Designing a nanobody against NifX

The site on the nitrogen fixation protein NifX from Caenispirillum bisanense poses a mixed chemical problem. A helix bearing small, polar and charged side chains lies beside a patch of leucine, valine and alanine. A binder has to cover the nonpolar surface while finding partners for any polar groups that it takes out of water.

Target sequence: MKIALATQDCTRVDAHFGWAAHFMLYDVTPDGARFLRLVRFRGPLAADGDASKLAPKLRALRGCRLVLASAVGLEARAHLRRMDVEPVTALAGAPVDAALGALRDTLRRRPPPWLRRALQSERRRPPP

Starting nanobody (VHH) sequence: QVQLQESGGGLVQAGGSLRLSCAASGQTSSLDHMGWFRQAPGKEREFVALISLSSGNAYYADSVQGRFTISRDNAETTVYLQMNSLKPEDTAVYYCAALEGLFGTRPDGTVYWGQGTQVTVSS

Predicted complex (target, then binder):
Amino acid sequence: MKIALATQDCTRVDAHFGWAAHFMLYDVTPDGARFLRLVRFRGPLAADGDASKLAPKLRALRGCRLVLASAVGLEARAHLRRMDVEPVTALAGAPVDAALGALRDTLRRRPPPWLRRALQSERRRPPP
Amino acid sequence: QVQLQESGGGLVQAGGSLRLSCAASGQTSSLDHMGWFRQAPGKEREFVALISLSSGNAYYADSVQGRFTISRDNAETTVYLQMNSLKPEDTAVYYCAALEGLFGTRPDGTVYWGQGTQVTVSS
Repeated sequence: MKIALATQDCTRVDAHFGWAAHFMLYDVTPDGARFLRLVRFRGPLAADGDASKLAPKLRALRGCRLVLASAVGLEARAHLRRMDVEPVTALAGAPVDAALGALRDTLRRRPPPWLRRALQSERRRPPP
Repeated sequence: QVQLQESGGGLVQAGGSLRLSCAASGQTSSLDHMGWFRQAPGKEREFVALISLSSGNAYYADSVQGRFTISRDNAETTVYLQMNSLKPEDTAVYYCAALEGLFGTRPDGTVYWGQGTQVTVSS
């Protein structure tokens, strides 16, 4: 499952979605977390109701199922919902390793229904 | 519905110890993590510690690693925060948090919060 962490300095989940300097992208399974890439954002991207100001962040989330951030505004949540990206703020300020560890614990115990379906589809893919 | 009852806050001298408790009641079978956040005056709420109720894996903020220990009692659905080697910068209101999961299955989120308990560390 692909996820994004909104971060200012790549050490903690400490960025508001609309003002994040970075997204760190991971492929997360119950058994591990694999770093995919870092996406950097420059300029003032504020969550002020203008969808065009959010567009670079929404494009960066293509293929992701989660975004972890310290906060997510109502407009951004609406866009994320339409993209089937779940915003998670419960781990605001947590170190990246703690956020990934807690996520893996949840995946091992009680994956949500949509994720169970996605994992079943992925096992049909040939190995890389 | 989940209710959280915190206890154990107070005033302590630097270098001292405190133990916070948080008991969850109500429909607690849906909880998967519990933990602690803190808020100092004029600052944003910050992550302190989290424990998985199923695995017992514990996670800490860098600022408390090695000094604080989170533990659980699943029979009572209670978590504890043992705070050792306390510093004046640990002064804050400490909030218990209980998570039904990291994935919001409800529009209003999945995090339950306690009322907060004051921890004051004097020099």

Every structure and binding outcome described here is predicted by computation, and none is measured. Residues are numbered sequentially along each chain, with no antibody numbering scheme. Each variant is made from the best design so far, called the template, and is compared with it.

The first mutation is S to D at position 54 in CDR2, the second of the nanobody's three binding loops, where the serine only grazes target R109. It is predicted to be harmless but brings no gain, so the template stays. The aspartate lies against R109 and forms a salt bridge with it. Meanwhile binder L31 loses its backbone hydrogen bond to that arginine, and binder F103 loses contact with target L107. These losses may offset the new charge pair.

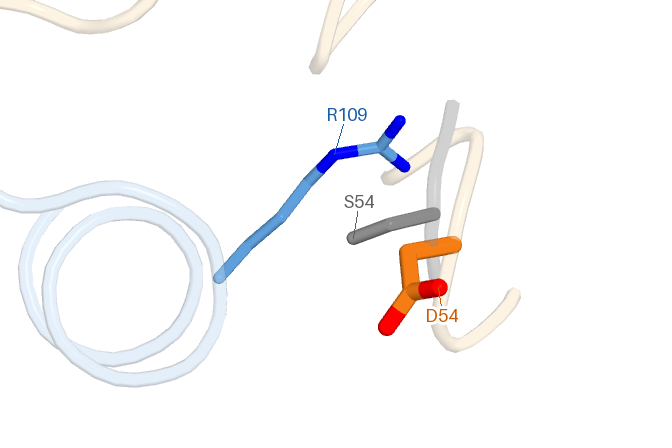
S to D at position 54 is shown with target R109, with the old side chain in gray, the new one in orange and the target in blue. Only one of the repeated predictions is pictured each time, with dashes for its possible hydrogen bonds; the discussion ignores those that don't recur across predictions.

S to G at position 54 removes the same side chain from the edge of target R109. Computed binding is essentially unchanged, and the serine is retained. Glycine has no lasting contact with the target, and the same contacts of binder L31 and F103 disappear. In this template, the serine seems to contribute little.

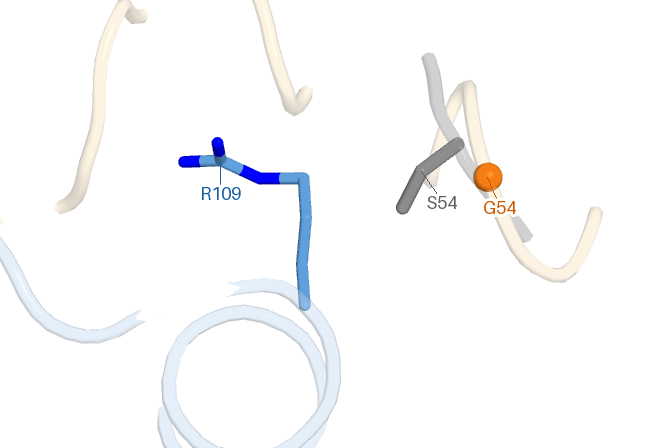
S to G at position 54 is shown with target R109.

N to S at position 57, also in CDR2, replaces an asparagine that hydrogen bonds to D105 on the target helix. The variant is predicted to bind more weakly and is set aside. Serine only brushes D105. Its hydroxyl can donate a hydrogen bond, but the shorter side chain probably cannot bring it close enough to the carboxylate.

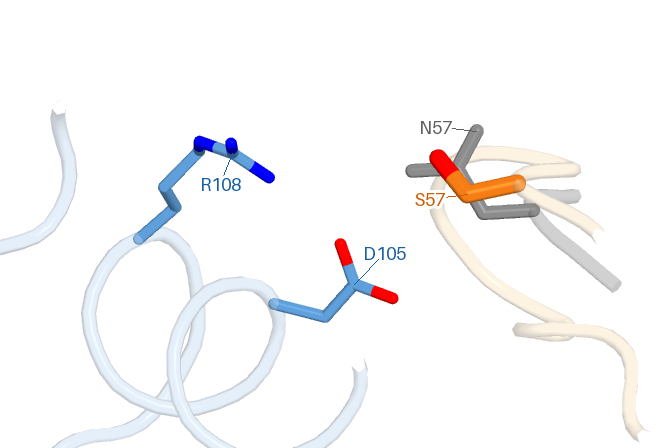
N to S at position 57 is shown with target D105 and R108.

N to Y at position 57 exchanges that partner of target D105 for a large aromatic residue. The calculation disfavors it. Tyrosine finds no stable contact, binder Y59 loses its own hydrogen bond to D105, and binder L31 and L99 lose contacts too. New hydrogen bonds from binder S29 and S54 to target R110 and R109, respectively, do not make up the difference. Together, the two substitutions suggest that asparagine has a suitable length and shape for reaching D105.

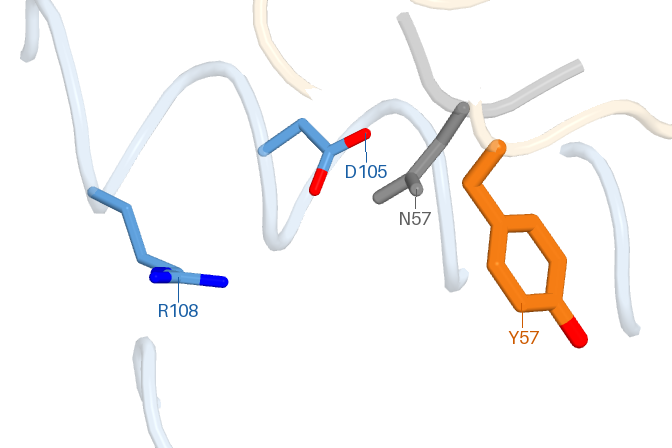
N to Y at position 57 is shown with target D105 and R108.

S to R at position 52 alters a CDR2 serine that rests against target D105. The predicted effect is strongly negative. The calculation cannot place this variant reliably on the target, so there are no new contacts to interpret. Although arginine complements the charge of aspartate, there may simply be no room for it so close to the helix.

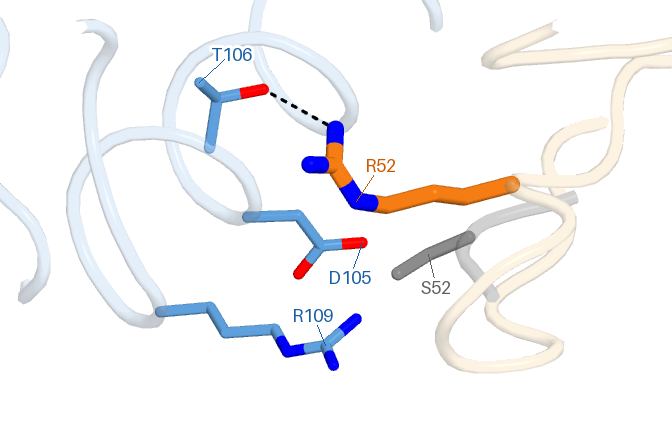
S to R at position 52 is shown with target D105, T106 and R109.

In CDR3, L to N at position 99 puts a polar amide in place of a leucine that lies on target A90. Computed binding holds about level, and the template is unchanged. Asparagine keeps only marginal contact with A90, while binder D32 gains a salt bridge with target R109 and binder Y59 settles against target D105. Either the leucine contact is worth little or these gains compensate for it.

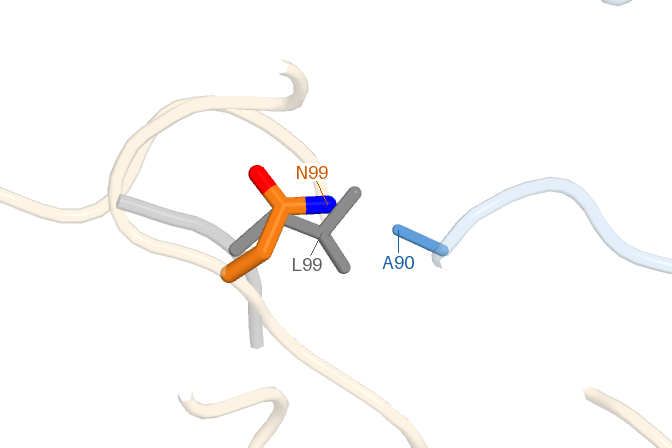
L to N at position 99 is shown with target A90.

Y to N at position 59 replaces a CDR2 tyrosine that covers target A98 and G101 and hydrogen bonds to target D105. This is predicted to be very harmful, and no trustworthy bound arrangement emerges. Alanine and glycine leave a shallow surface on a helix, well suited to a flat ring. Asparagine probably can neither cover that surface nor reach as far as the tyrosine hydroxyl.

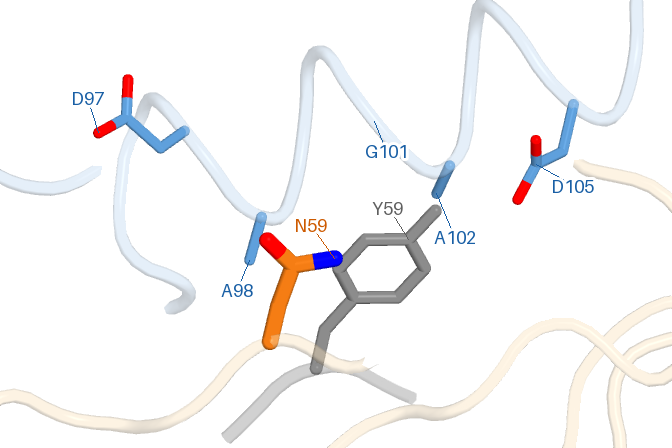
Y to N at position 59 is shown with target D97, A98, G101, A102 and D105.

L to M at position 102 changes a CDR3 leucine nestled among target L91, A102 and L103. The predicted effect is neutral, so leucine stays. Methionine touches the same residues, which suggests that this nonpolar patch accepts another hydrophobic side chain of similar volume.

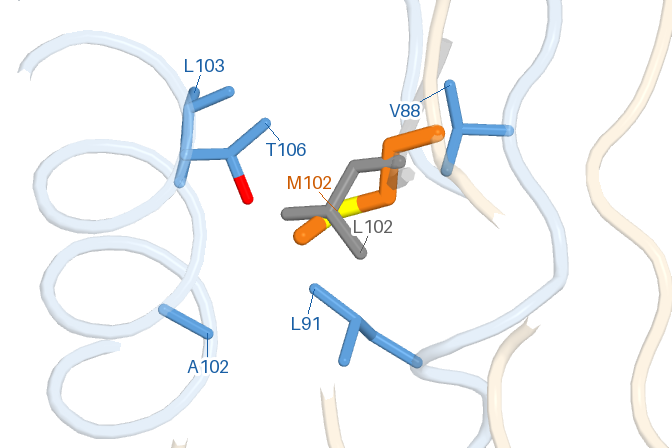
L to M at position 102 is shown with target V88, L91, A102, L103 and T106.

Y to F at position 59 keeps the ring that covers target A98 and G101 and removes the hydroxyl that bonds to target D105. Computed binding goes down. Phenylalanine still covers A98 and G101, but the hydrogen bond is gone. Binder L31 also loses its bond to target R109, and binder F103 trades target L107 for V88. The penalty is smaller than with asparagine, suggesting that both the ring and the hydroxyl contribute.

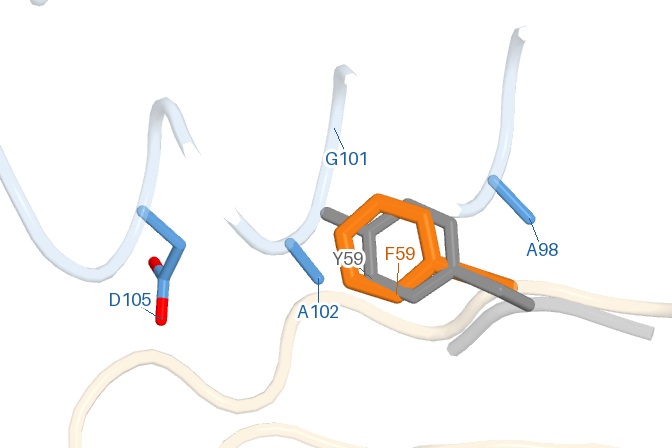
Y to F at position 59 is shown with target A98, G101, A102 and D105.

D to E at position 108 lengthens an acidic CDR3 side chain that has no persistent contact with the target. The variant is predicted to bind more tightly and becomes the template. Glutamate makes no steady contact either, but over in CDR2, binder S55 gains a hydrogen bond to target D105. An indirect effect on how the loops sit is possible, though the contacts at position 108 do not explain the gain.

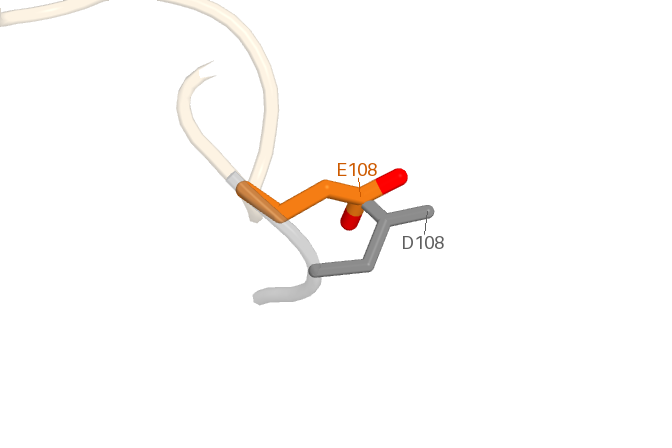
D to E at position 108 is shown, with no target residue near enough to draw.

With binder E108 in place, S to G at position 54 again removes a serine that lightly touches target R109. This time the mutation is predicted to be harmful. Glycine still grazes R109, but a backbone hydrogen bond that binder S29 makes to the arginine in this template is lost. Added loop flexibility might be responsible, although the earlier neutral result means that any such cost depends on the surrounding design.

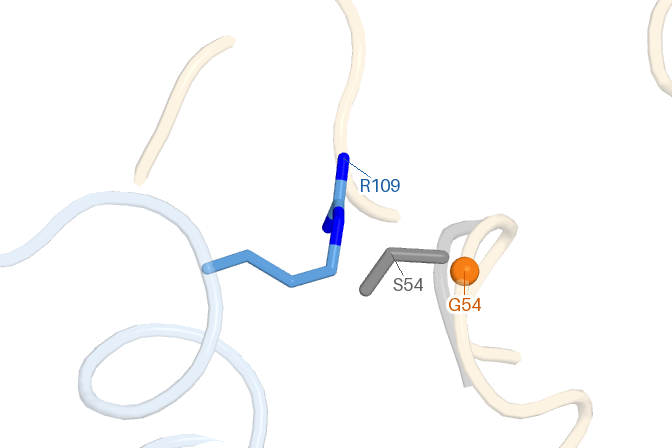
S to G at position 54 is shown with target R109.

F to M at position 103 replaces the CDR3 ring that sits against target L66, L103, T106 and L107. The calculation has no clear preference, and phenylalanine is kept. Methionine holds on to L66, L103 and T106, gives up L107, and reaches target P112, W114 and L115. Binder S54 also closes up against target R109. A large, flexible hydrophobic side chain can apparently stand in for the aromatic ring.

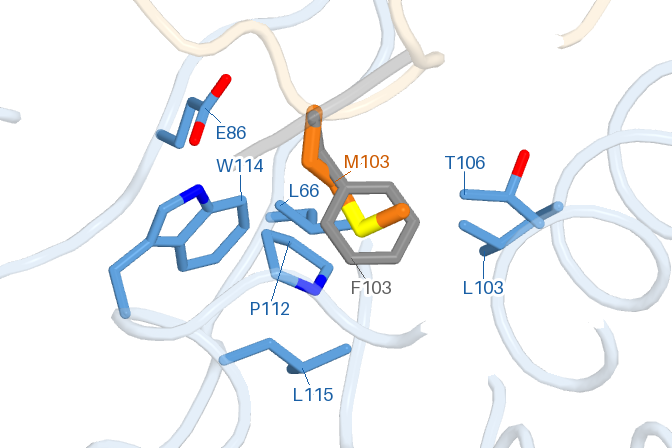
F to M at position 103 is shown with target L66, E86, L103, T106, P112, W114 and L115.

In CDR1, D to T at position 32 changes an aspartate that hydrogen bonds to target T106. The mutation is predicted to be harmless, without earning a place in the template. Threonine loses that bond and only skims target R109. Around target D105, binder S55 and N57 lose their hydrogen bonds, while binder S52 gains one and binder H33 moves into contact. This exchange of partners may be why the overall effect is neutral.

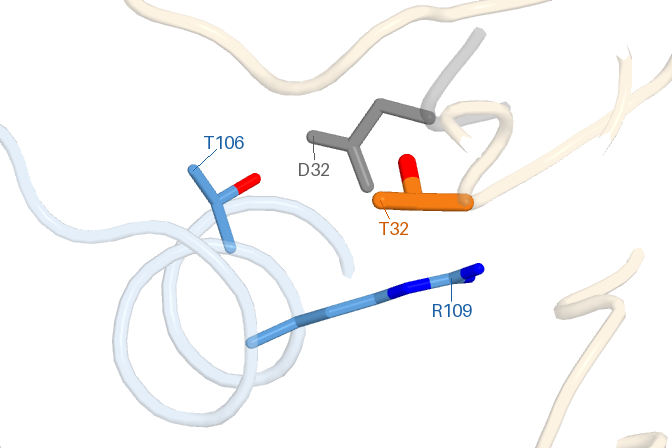
D to T at position 32 is shown with target T106 and R109.

S to R at position 30, also in CDR1, replaces a serine at the fringe of target R109. The predicted effect is negative. The new arginine finds no steady partner. Binder S54 gains contact with R109, but the hydrogen bonds from binder S29 to R109 and from binder S55 to target D105 are lost. A positive charge near the target's arginine may repel it and unsettle the loops.

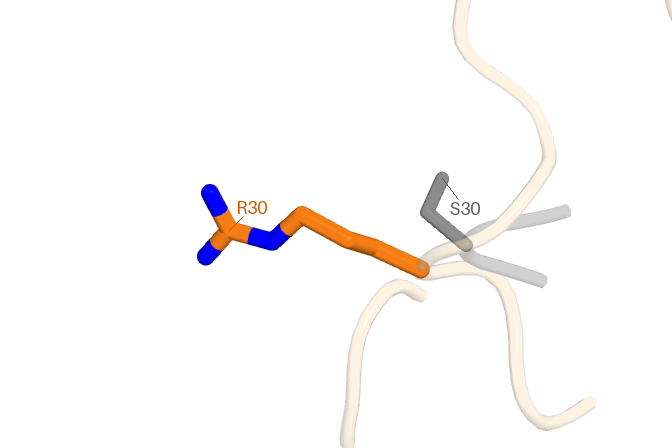
S to R at position 30 is shown, with no target residue near enough to draw.

L to Q at position 102 puts an amide where leucine meets target L91, A102 and L103. Computed binding goes down sharply, and the variant has no dependable placement on the target. Glutamine is close in size to the tolerated methionine, so polarity is the likely problem. Burying an amide on this patch would strip away its water with few hydrogen bonds in return.

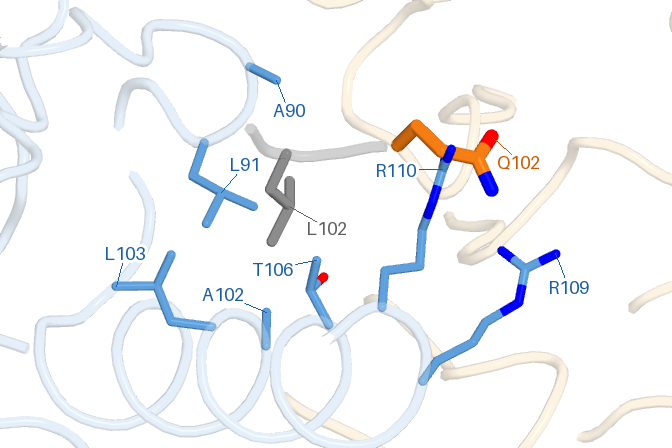
L to Q at position 102 is laid onto the template's pose, with target A90, L91, A102, L103, T106, R109 and R110.

S to G at position 52 removes the small side chain that rests against target D105. This variant is strongly favored by the calculation and becomes the template, carrying E108 with it. Glycine itself hardly touches D105, but binder H33 and Y59 now both press against that aspartate. Removing the serine probably lets these neighbors fit more closely to the helix. A shortage of space would also account for the large penalty with arginine here.

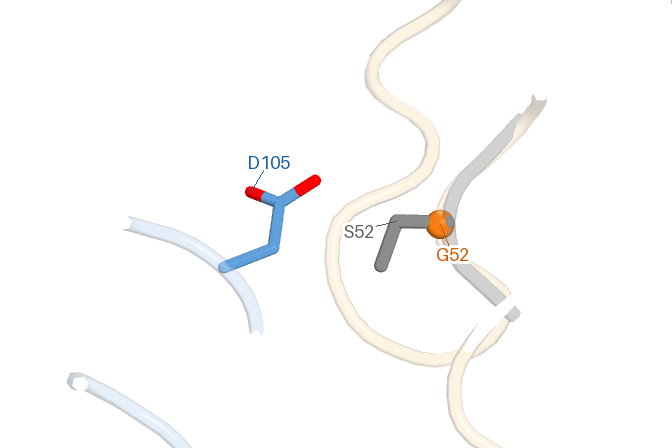
S to G at position 52 is shown with target D105.

F to P at position 103 replaces a ring that, in this template, contacts target L66, L103, T106, L107 and P112. The variant is predicted to bind far more weakly. Proline reaches only target V88. Binder L102 gains target T106 but loses L91, and binder Y59 no longer lies against target A102 and D105. Unlike methionine, proline is probably too short to fill the hydrophobic space, and its constrained backbone may also reshape CDR3.

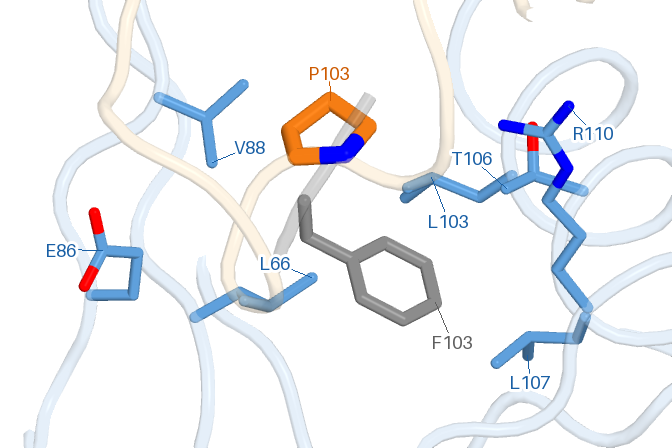
F to P at position 103 is shown with target L66, E86, V88, L103, T106, L107 and R110.

A to T at position 58 enlarges a CDR2 residue that has no regular contact with the target. Computed binding stays about the same, and alanine is retained. Threonine does not engage the target either, which may explain the tolerance. Binder F103 gains contact with target M1, and binder E108 forms a salt bridge with target R81, with no evident net benefit.

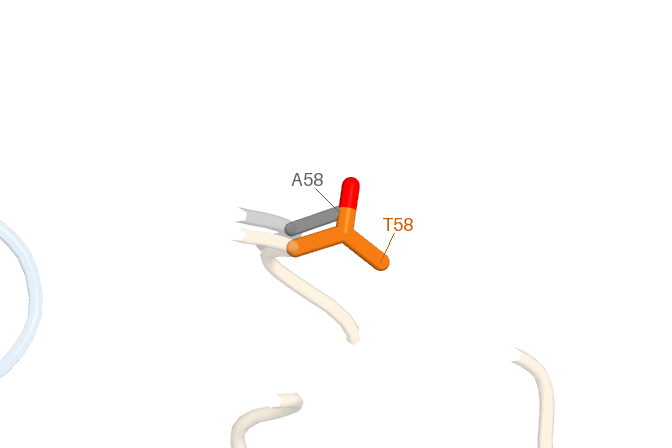
A to T at position 58 is shown, with no target residue near enough to draw.

The best design overall carries two mutations, D to E at position 108 and S to G at position 52. It is predicted to bind far more tightly than the starting nanobody, and its interface is modelled with confidence.

Final sequence: QVQLQESGGGLVQAGGSLRLSCAASGQTSSLDHMGWFRQAPGKEREFVALIGLSSGNAYYADSVQGRFTISRDNAETTVYLQMNSLKPEDTAVYYCAALEGLFGTRPEGTVYWGQGTQVTVSS

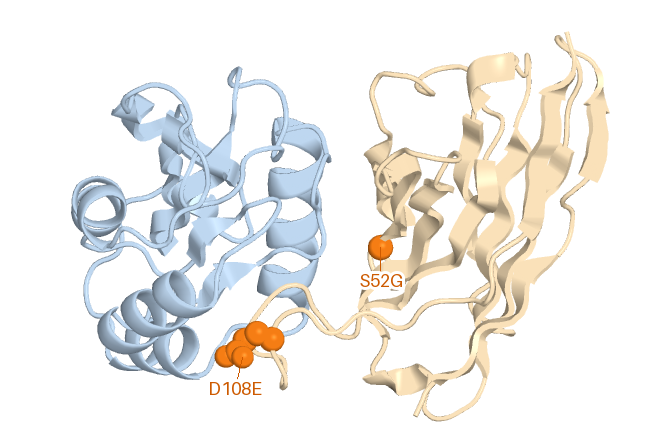
The final complex is shown with the target in pale blue, the binder in pale orange and the side chains that differ from the start as orange spheres.

The predictions favor a binder that surrounds target D105 with hydrogen bond partners while leaving room for a close approach to the helix. In the final design, binder H33, S55, N57 and Y59 all bond to that aspartate. Of the residues tried, tyrosine suits position 59 best, with its ring over target A98, G101 and A102 and its hydroxyl available to D105. Asparagine is preferred at position 57 and glycine at position 52.

On the neighboring nonpolar surface, the predictions favor substantial hydrophobic side chains in CDR3. These are leucine or methionine at position 102, against target L91, A102 and L103, and phenylalanine or methionine at position 103, against target L66, L103 and T106. Glutamate is favored over aspartate at binder position 108 for reasons that remain unclear. Binder positions 32, 58 and 99 tolerate the substitutions tried, and an added salt bridge does not reliably raise computed binding.

The changes to avoid in the binder, by these predictions, are bulk at position 52, a much shorter or larger residue at 57, loss of the ring or hydroxyl at 59, a polar side chain at 102 and proline at 103. Near target R109, arginine at binder position 30 is disfavored, as is glycine at position 54 once binder E108 is present.